Scientist: The site on this YlxR domain-containing protein from Actinomycetota is crowded with arginines and lysines, whose positive tips sit on long, greasy stems. How does a binder accommodate both?

The target is: MNPIRSCIGCRKTGSPDGLMRMVLVDGKVIFDQAQTAPGRGAWVHRKCLKMAIDRQALKWAFRLTAMPDVTDLQKEVSNEMDAKDMKLK

The starting design, a 90-residue minibinder, is: SREERKRRFQALLKEYLEKDIDEATGIAILQMLENGEEPDEVWIDIGNGKDLEVSPATVRRILREYREIGITVEEALEFGDEYMERLFSQ

Backbone model:
């Protein structure tokens, strides 16, 4: 079964193939690429990741009163931009 | 009025959250209608290998509630963000 999920960034539906699963581990949000980590998942389009961080949607998705550690997610945003644009940091 | 639509929409969000239908899914259902898409079930990742099904019948009921309010997608995004920030801020 390929469940249809909602992106926390754009708030549109998508298949799991187009969405990345994230989980909260010890106050840090990490990618769960294998989709096997226990706990509540939040899902996001790769292209919506920056927007979700900027809107603090991860706080709401994981039921937190303060933003979690998103440094792994921010690296993914930077890596995607660098690979596409070939920019110097 | 806009204030009445906001109050009614945020009350619906509260009801959905009590049923584990998250804010993103509630708004995604509204966007399906505006895009002319036929409703389908949506699944919410509640952890431990389990998903919550929002059945097609539930999707259609939620859409009817939105129509009764007269909420637009733009308003839903704005009112939703405002409500969630208030709910999760202390």
């Amino acid at each position: 079964m390929n469940p249809i999920r909602s992106c926390i960034g754009c708030r549109k539906t998508g298949s799991p193939d187009g969405l990345m699963r994230m989980v909260l581990v010890d106050g840090k949000v990490i990618f769960d690429q294998a989709q096997t980590a226990p706990g509540r998942g939040a899902w996001v389009h790769r292209k919506c990741l920056k927007m979700a961080i900027d809107r603090q949607a991860l706080k709401w998705a994981f039921r937190l009163t303060a933003m979690p550690d998103v440094t792994d997610l921010q690296k993914e945003v930077s890596n995607e931009m660098d690979a596409k644009d070939m920019k110097l940091k | 009025s806009r204030e009445e639509r906001k109050r009614r929409f945020q009350a619906l969000l509260k009801e959905y959250l009590e049923k584990d239908i998250d804010e993103a899914t509630g708004i995604a259902i509204l966007q399906m209608l505006e895009n002319g898409e036929e409703p389908d079930e949506v699944w919410i990742d509640i952890g431990n290998g389990k998903d919550l099904e929002v059945s097609p019948a539930t999707v259609r009921r939620i859409l009817r509630e939105y129509r009764e309010i007269g909420i637009t997608v733009e308003e839903a995004l704005e009112f939703g963000d405002e409500y969630m920030e208030r709910l999760f801020s202390q």

Colleague: We can compare each variant with the best design so far. Every structure and binding effect here is a computational prediction rather than a measurement.

Scientist: Were the binder to carry I46E, how would it fare against the target?

Colleague: Likely worse than the start. I46, on the binder's first strand, only grazes target R40. Glutamate might seem a natural partner for arginine, but the variant has no reliable bound arrangement. Isoleucine may be supporting the strand itself, since its faint contact explains little.

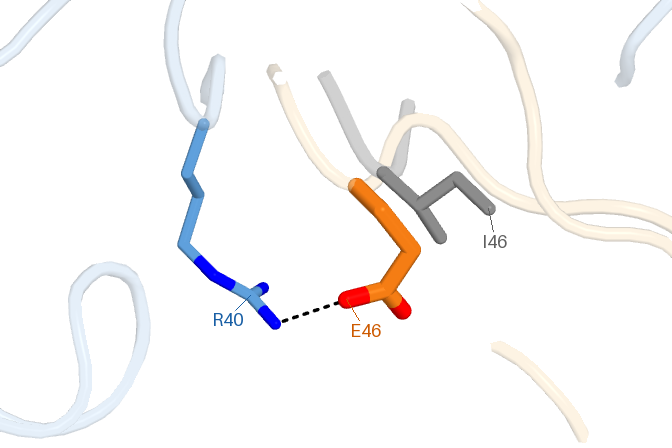
Binder substitution I46E near target R40, with the old side chain gray, the new one orange and the target blue. The close-ups each come from a single predicted structure, whose polar contacts are dashed; the text counts only contacts that most of the models share.

Scientist: Is Q31W with D81E a neutral change as far as binding goes?

Colleague: No, it is predicted to be detrimental. Binder Q31, on helix 2, hydrogen-bonds to the backbone of target C10 and R11 and rests against K12. Binder D81, on helix 4, forms salt bridges with target R11 and R55 and touches W60. The variant cannot be placed with confidence. Tryptophan lacks glutamine's amide, and glutamate moves the charge farther out, so either could be responsible.

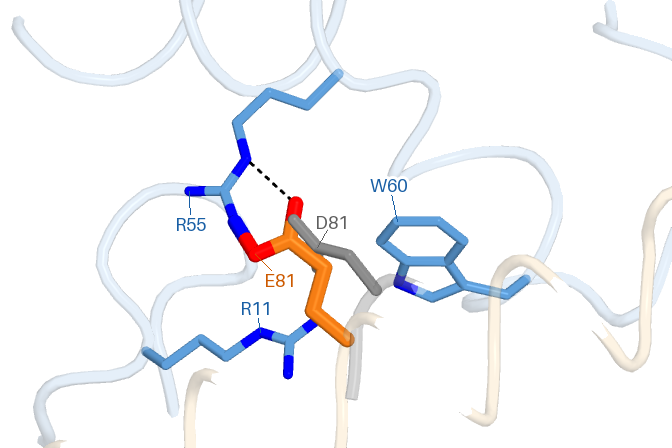
Binder D81E with target R11, R55 and W60.

Scientist: Do M32K and D45P leave affinity intact?

Colleague: No, predicted affinity drops. Binder M32, on helix 2, just brushes target T13, whereas binder D45, on strand 1, pairs with the charge of target R21, lies against G41 and hydrogen-bonds to the target's W43. No convincing complex emerges. Proline removes the carboxylate and a backbone NH, making it the likelier culprit, though lysine also adds charge beside a positive surface.

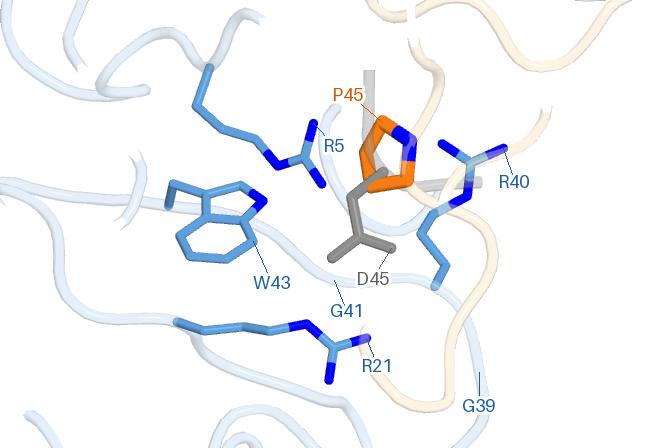
Binder D45P with target residues including R21, G41 and W43.

Scientist: How would the binder fare with L77W?

Colleague: Likely worse than the start. Binder L77, on helix 4, lies against target R11, and with tryptophan the binding geometry becomes uncertain. Several binder side chains converge on that arginine, so a large ring may crowd them.

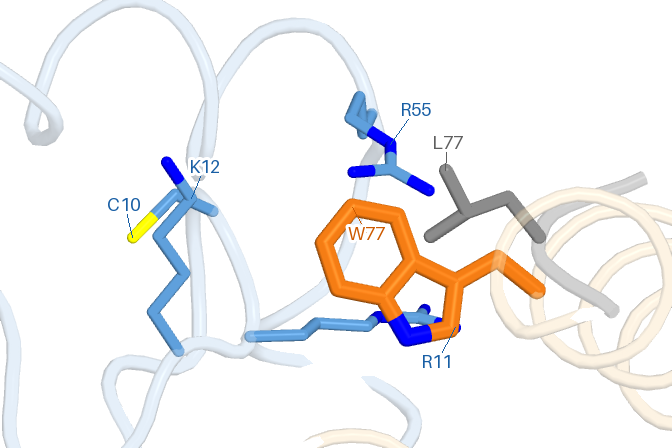
Binder L77W with target C10, R11, K12 and R55.

Scientist: Is D40V neutral for binding?

Colleague: No, it is predicted to help, and it gives the new best design so far. Aspartate in this binder loop hardly reaches target I4, while valine nestles against it. A nonpolar neighbor plausibly suits isoleucine, although simply removing the charge could also matter.

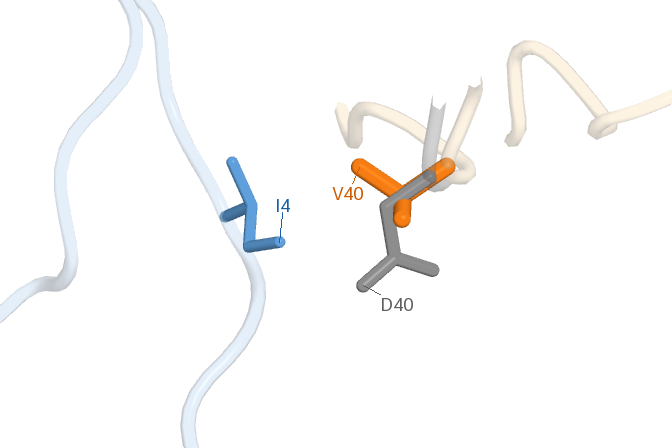
Binder D40V beside target I4.

Scientist: With V40 carried forward, does W43Y in the binder preserve affinity?

Colleague: Yes, computed affinity is about the same, so the substitution is not adopted. Either ring on strand 1 lies against target P3, and the backbone hydrogen bond to target I4 survives, though one to target R5 goes. Main-chain pairing needs no particular ring, which may explain the tolerance.

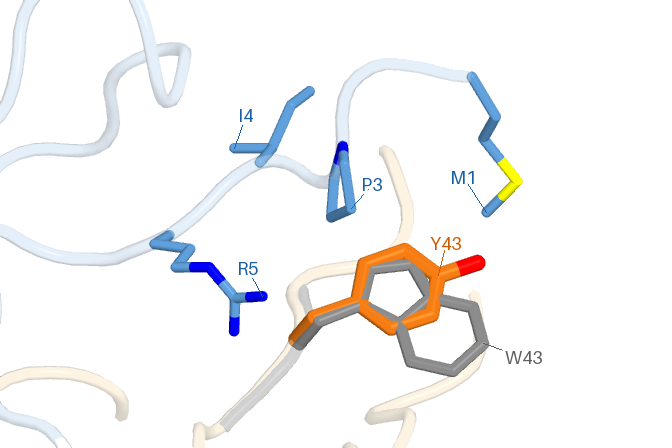
Binder W43Y with target M1, P3, I4 and R5.

Scientist: Were it to carry I46Q and D51W, how would it compare?

Colleague: Likely worse than the best design so far. Binder Q46 gains a backbone hydrogen bond with target R21, but position 51, on strand 2, trades its salt bridge with target R5 for packing against P3. Binder D45 picks up target R5 and the I4 backbone. Meanwhile binder T25, A28 and Q31 lose their respective contacts with target S6, K12 and C10. The interface seems to shift at the expense of helix 2, and neither substitution can be blamed alone.

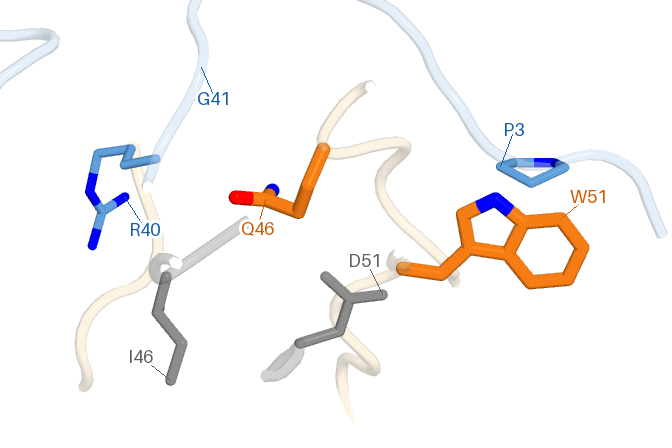
Binder I46Q and D51W near target P3, R40 and G41, with the old binder laid onto the new pose.

Scientist: Taken together, are V42I, W43Y and L63M neutral?

Colleague: No, they are beneficial in the prediction, and all three are kept. On strand 1, binder V42 skims target I4, R5, S6 and T13, whereas the longer isoleucine settles against T13. Binder Y43 retains the contacts with target P3 and I4, and position 63, on helix 3, has no lasting target contact before or after. Binder V40 loses its packing with target I4. Since W43Y alone changes little, isoleucine's fit is a tempting explanation, but it is not isolated.

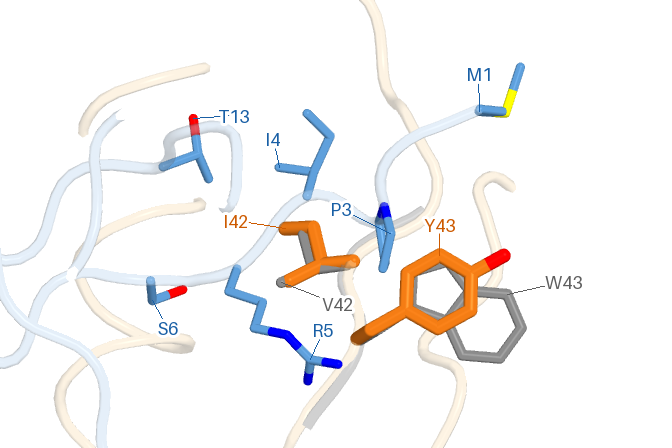
Binder W43Y and V42I with target residues including P3, I4 and T13.

Scientist: Does affinity survive G47T with L77D?

Colleague: No, it is expected to fall sharply. In the best design so far, binder G47 on strand 1 lightly touches target G39 and R40, and binder L77 only brushes target R11. The variant finds no dependable pose. Threonine may not fit where glycine does, or aspartate may repel the binder's other acids around that arginine.

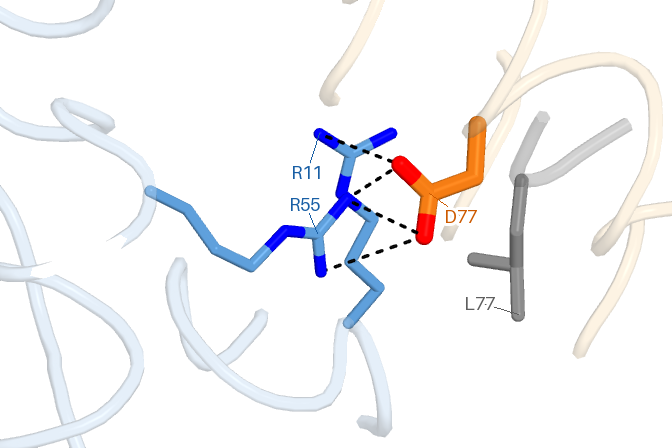
Binder L77D with target R11 and R55.

Scientist: How would a binder carrying I27Y compare?

Colleague: Likely worse. Both side chains lie against target R11 from helix 2, so the contacts do not explain the loss. Perhaps the bulkier ring is harder to accommodate there.

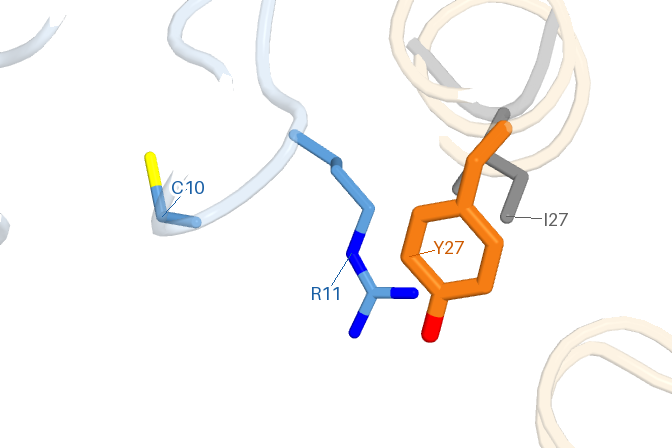
Binder I27Y with target C10 and R11.

Scientist: Is A28K a neutral substitution?

Colleague: No, it is predicted to be strongly detrimental. The small methyl group of binder A28, on helix 2, fits against target K12, and with lysine there is no credible docking. A long, positive side chain probably brings both crowding and repulsion.

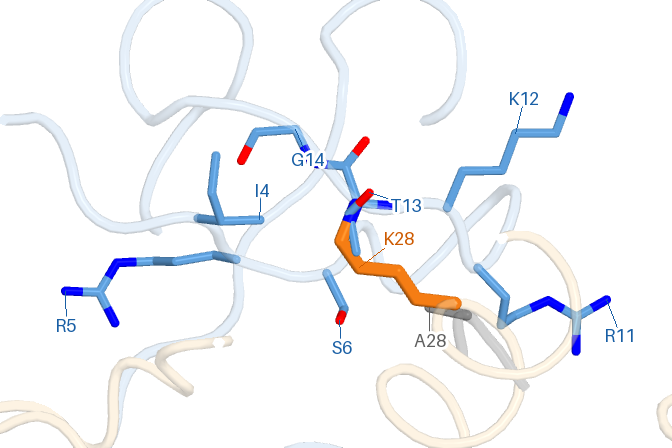
Binder A28K laid onto the earlier design's pose, with target residues including R11, K12 and T13.

Scientist: Do D45T, E85Q and F88H leave affinity intact?

Colleague: No, computed affinity drops steeply, and the bound arrangement is uncertain. Binder D45 engages target R21, G41 and W43, and threonine cannot replace its charge. On helix 4, binder E85 only grazes target K59 and W60, while binder F88 lies against target W60 and R63. Removing two acids and making that ring smaller and more polar could each contribute.

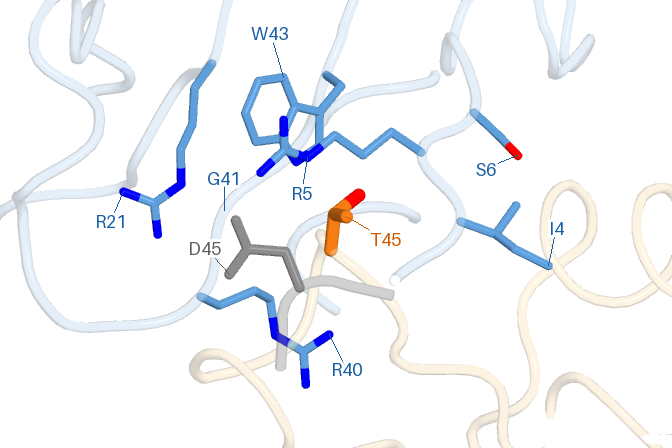
Binder D45T with target residues including R21, G41 and W43.

Scientist: Were the binder to carry I42S, how would it fare?

Colleague: Likely worse than the best design so far. Serine touches target I4 but gives up isoleucine's packing against target T13. This suggests that a larger, branched, nonpolar side chain is useful here, for filling space or supporting the strand.

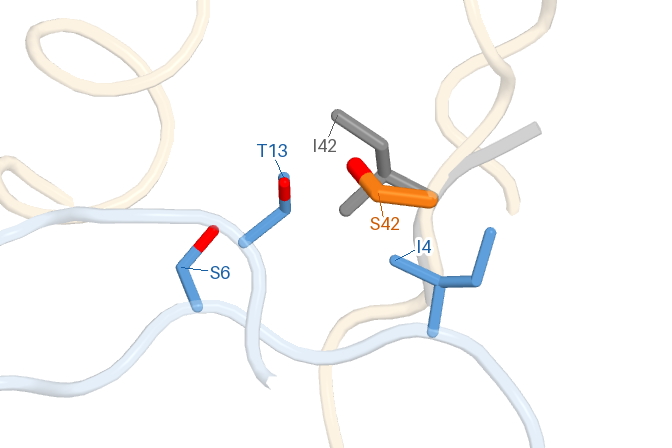
Binder I42S with target I4, S6 and T13.

Scientist: Is I27L neutral as far as binding goes?

Colleague: Yes, it is predicted to be neutral, and I27 stays. Leucine rests against target R11 just as isoleucine does. Given the tyrosine result, a medium aliphatic side chain seems to suit the arginine's stem.

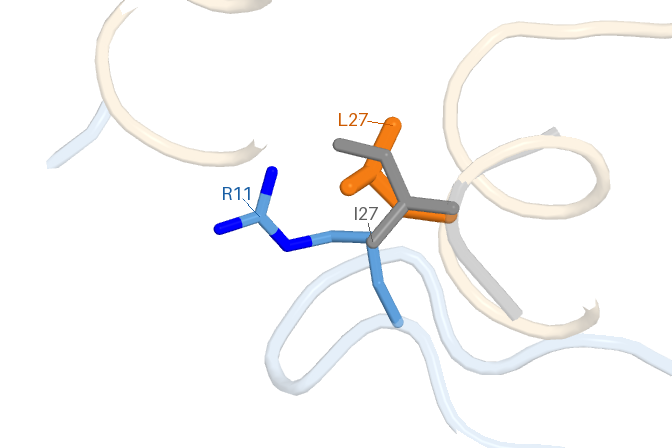
Binder I27L beside target R11.

Scientist: Do E41P and L77N leave affinity where it is?

Colleague: No, modelled affinity actually increases, and both are carried forward. Where leucine only brushes target R11, binder N77 packs against it and hydrogen-bonds to it. Binder position 41, in a loop, scarcely touches target I4 either way, and binder I42 gains packing with target R5. A compact, neutral amide may satisfy the arginine without tryptophan's bulk or aspartate's charge, but proline could also help by stiffening the loop.

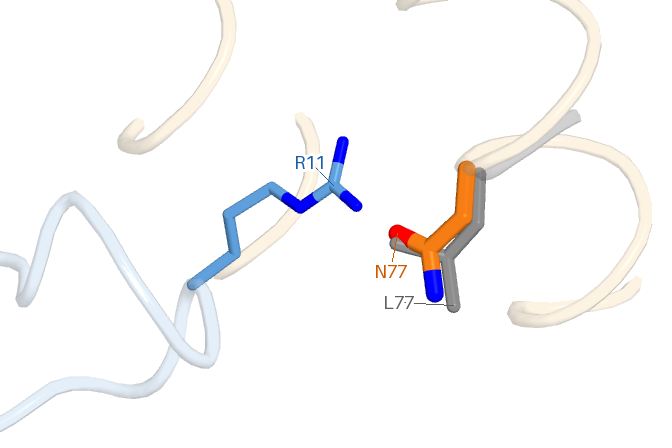
Binder L77N beside target R11.

Scientist: How would T25L with D45L fare against that design?

Colleague: Likely far worse. Binder T25, on helix 2, hydrogen-bonds to target S6, while binder D45 has its salt bridge with target R21 and hydrogen bonds to target G41 and W43. Leucine side chains can supply none of those polar interactions, which may be why no trustworthy complex appears.

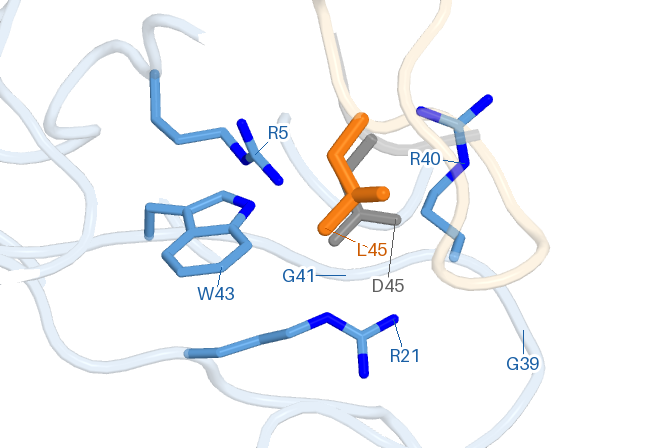
Binder D45L with target residues including R21, G41 and W43.

Scientist: Is V40Q a neutral change?

Colleague: Yes, predicted binding is similar, and V40 stays. In the best design so far, valine again packs against target I4, while glutamine makes no persistent contact. That packing therefore looks dispensable, and the gain from D40V may owe more to losing aspartate.

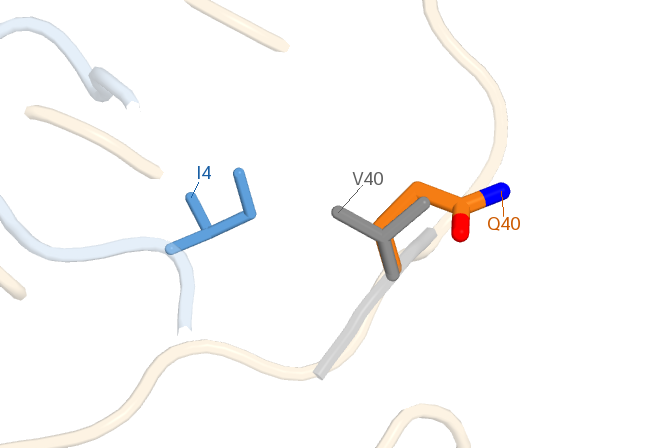
Binder V40Q beside target I4.

Scientist: Does Y83F leave affinity intact?

Colleague: Yes, it is expected to hold, and Y83 is retained. Neither ring on helix 4 keeps in contact with the target, so the hydroxyl seems unimportant to binding. Binder Y43 gains a contact with target M1, without evident benefit.

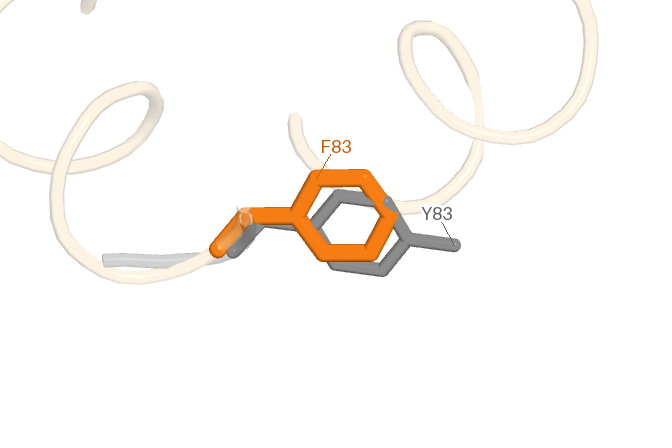
Binder Y83F, with no target residue close enough to be drawn.

Scientist: Which design is best overall?

Colleague: The one carrying D40V, E41P, V42I, W43Y, L63M and L77N. It is predicted to bind far better than the start, and its interface is modelled with confidence.

Its sequence is: SREERKRRFQALLKEYLEKDIDEATGIAILQMLENGEEPVPIYIDIGNGKDLEVSPATVRRIMREYREIGITVEEANEFGDEYMERLFSQ

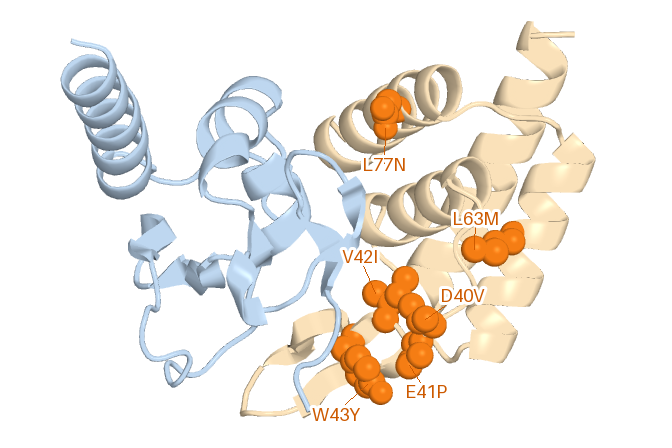
The whole final complex, with the target pale blue, the binder pale orange and side chains that differ from the start as orange spheres.

Scientist: So what does this target want from a binder?

Colleague: The predictions favor precisely placed acids backed by snug packing. Binder E23 and D81 pair with target R11 and R55, while an aliphatic residue at binder position 27 and a neutral amide at 77 help enclose R11. Binder D20, D45, D51 and E85 meet target R63, R21, R5 and K59, respectively. Every variant replacing D45 fares worse, though always alongside other substitutions.

On the binder's helix 2, the favored design keeps hydrogen-bonding side chains at 25 and 31 and a small one at 28. Strand 1 offers a branched, nonpolar residue at 42 and an aromatic at 43, whose backbone pairs with target I4. On helix 4, binder M84 and F88 cover target W60.

The predictions disfavor large rings at binder positions 27 and 77, lysine at 28 and serine at 42. They also argue against adding acids indiscriminately: despite the target's positive charge, uncharged residues do better at binder positions 40 and 46.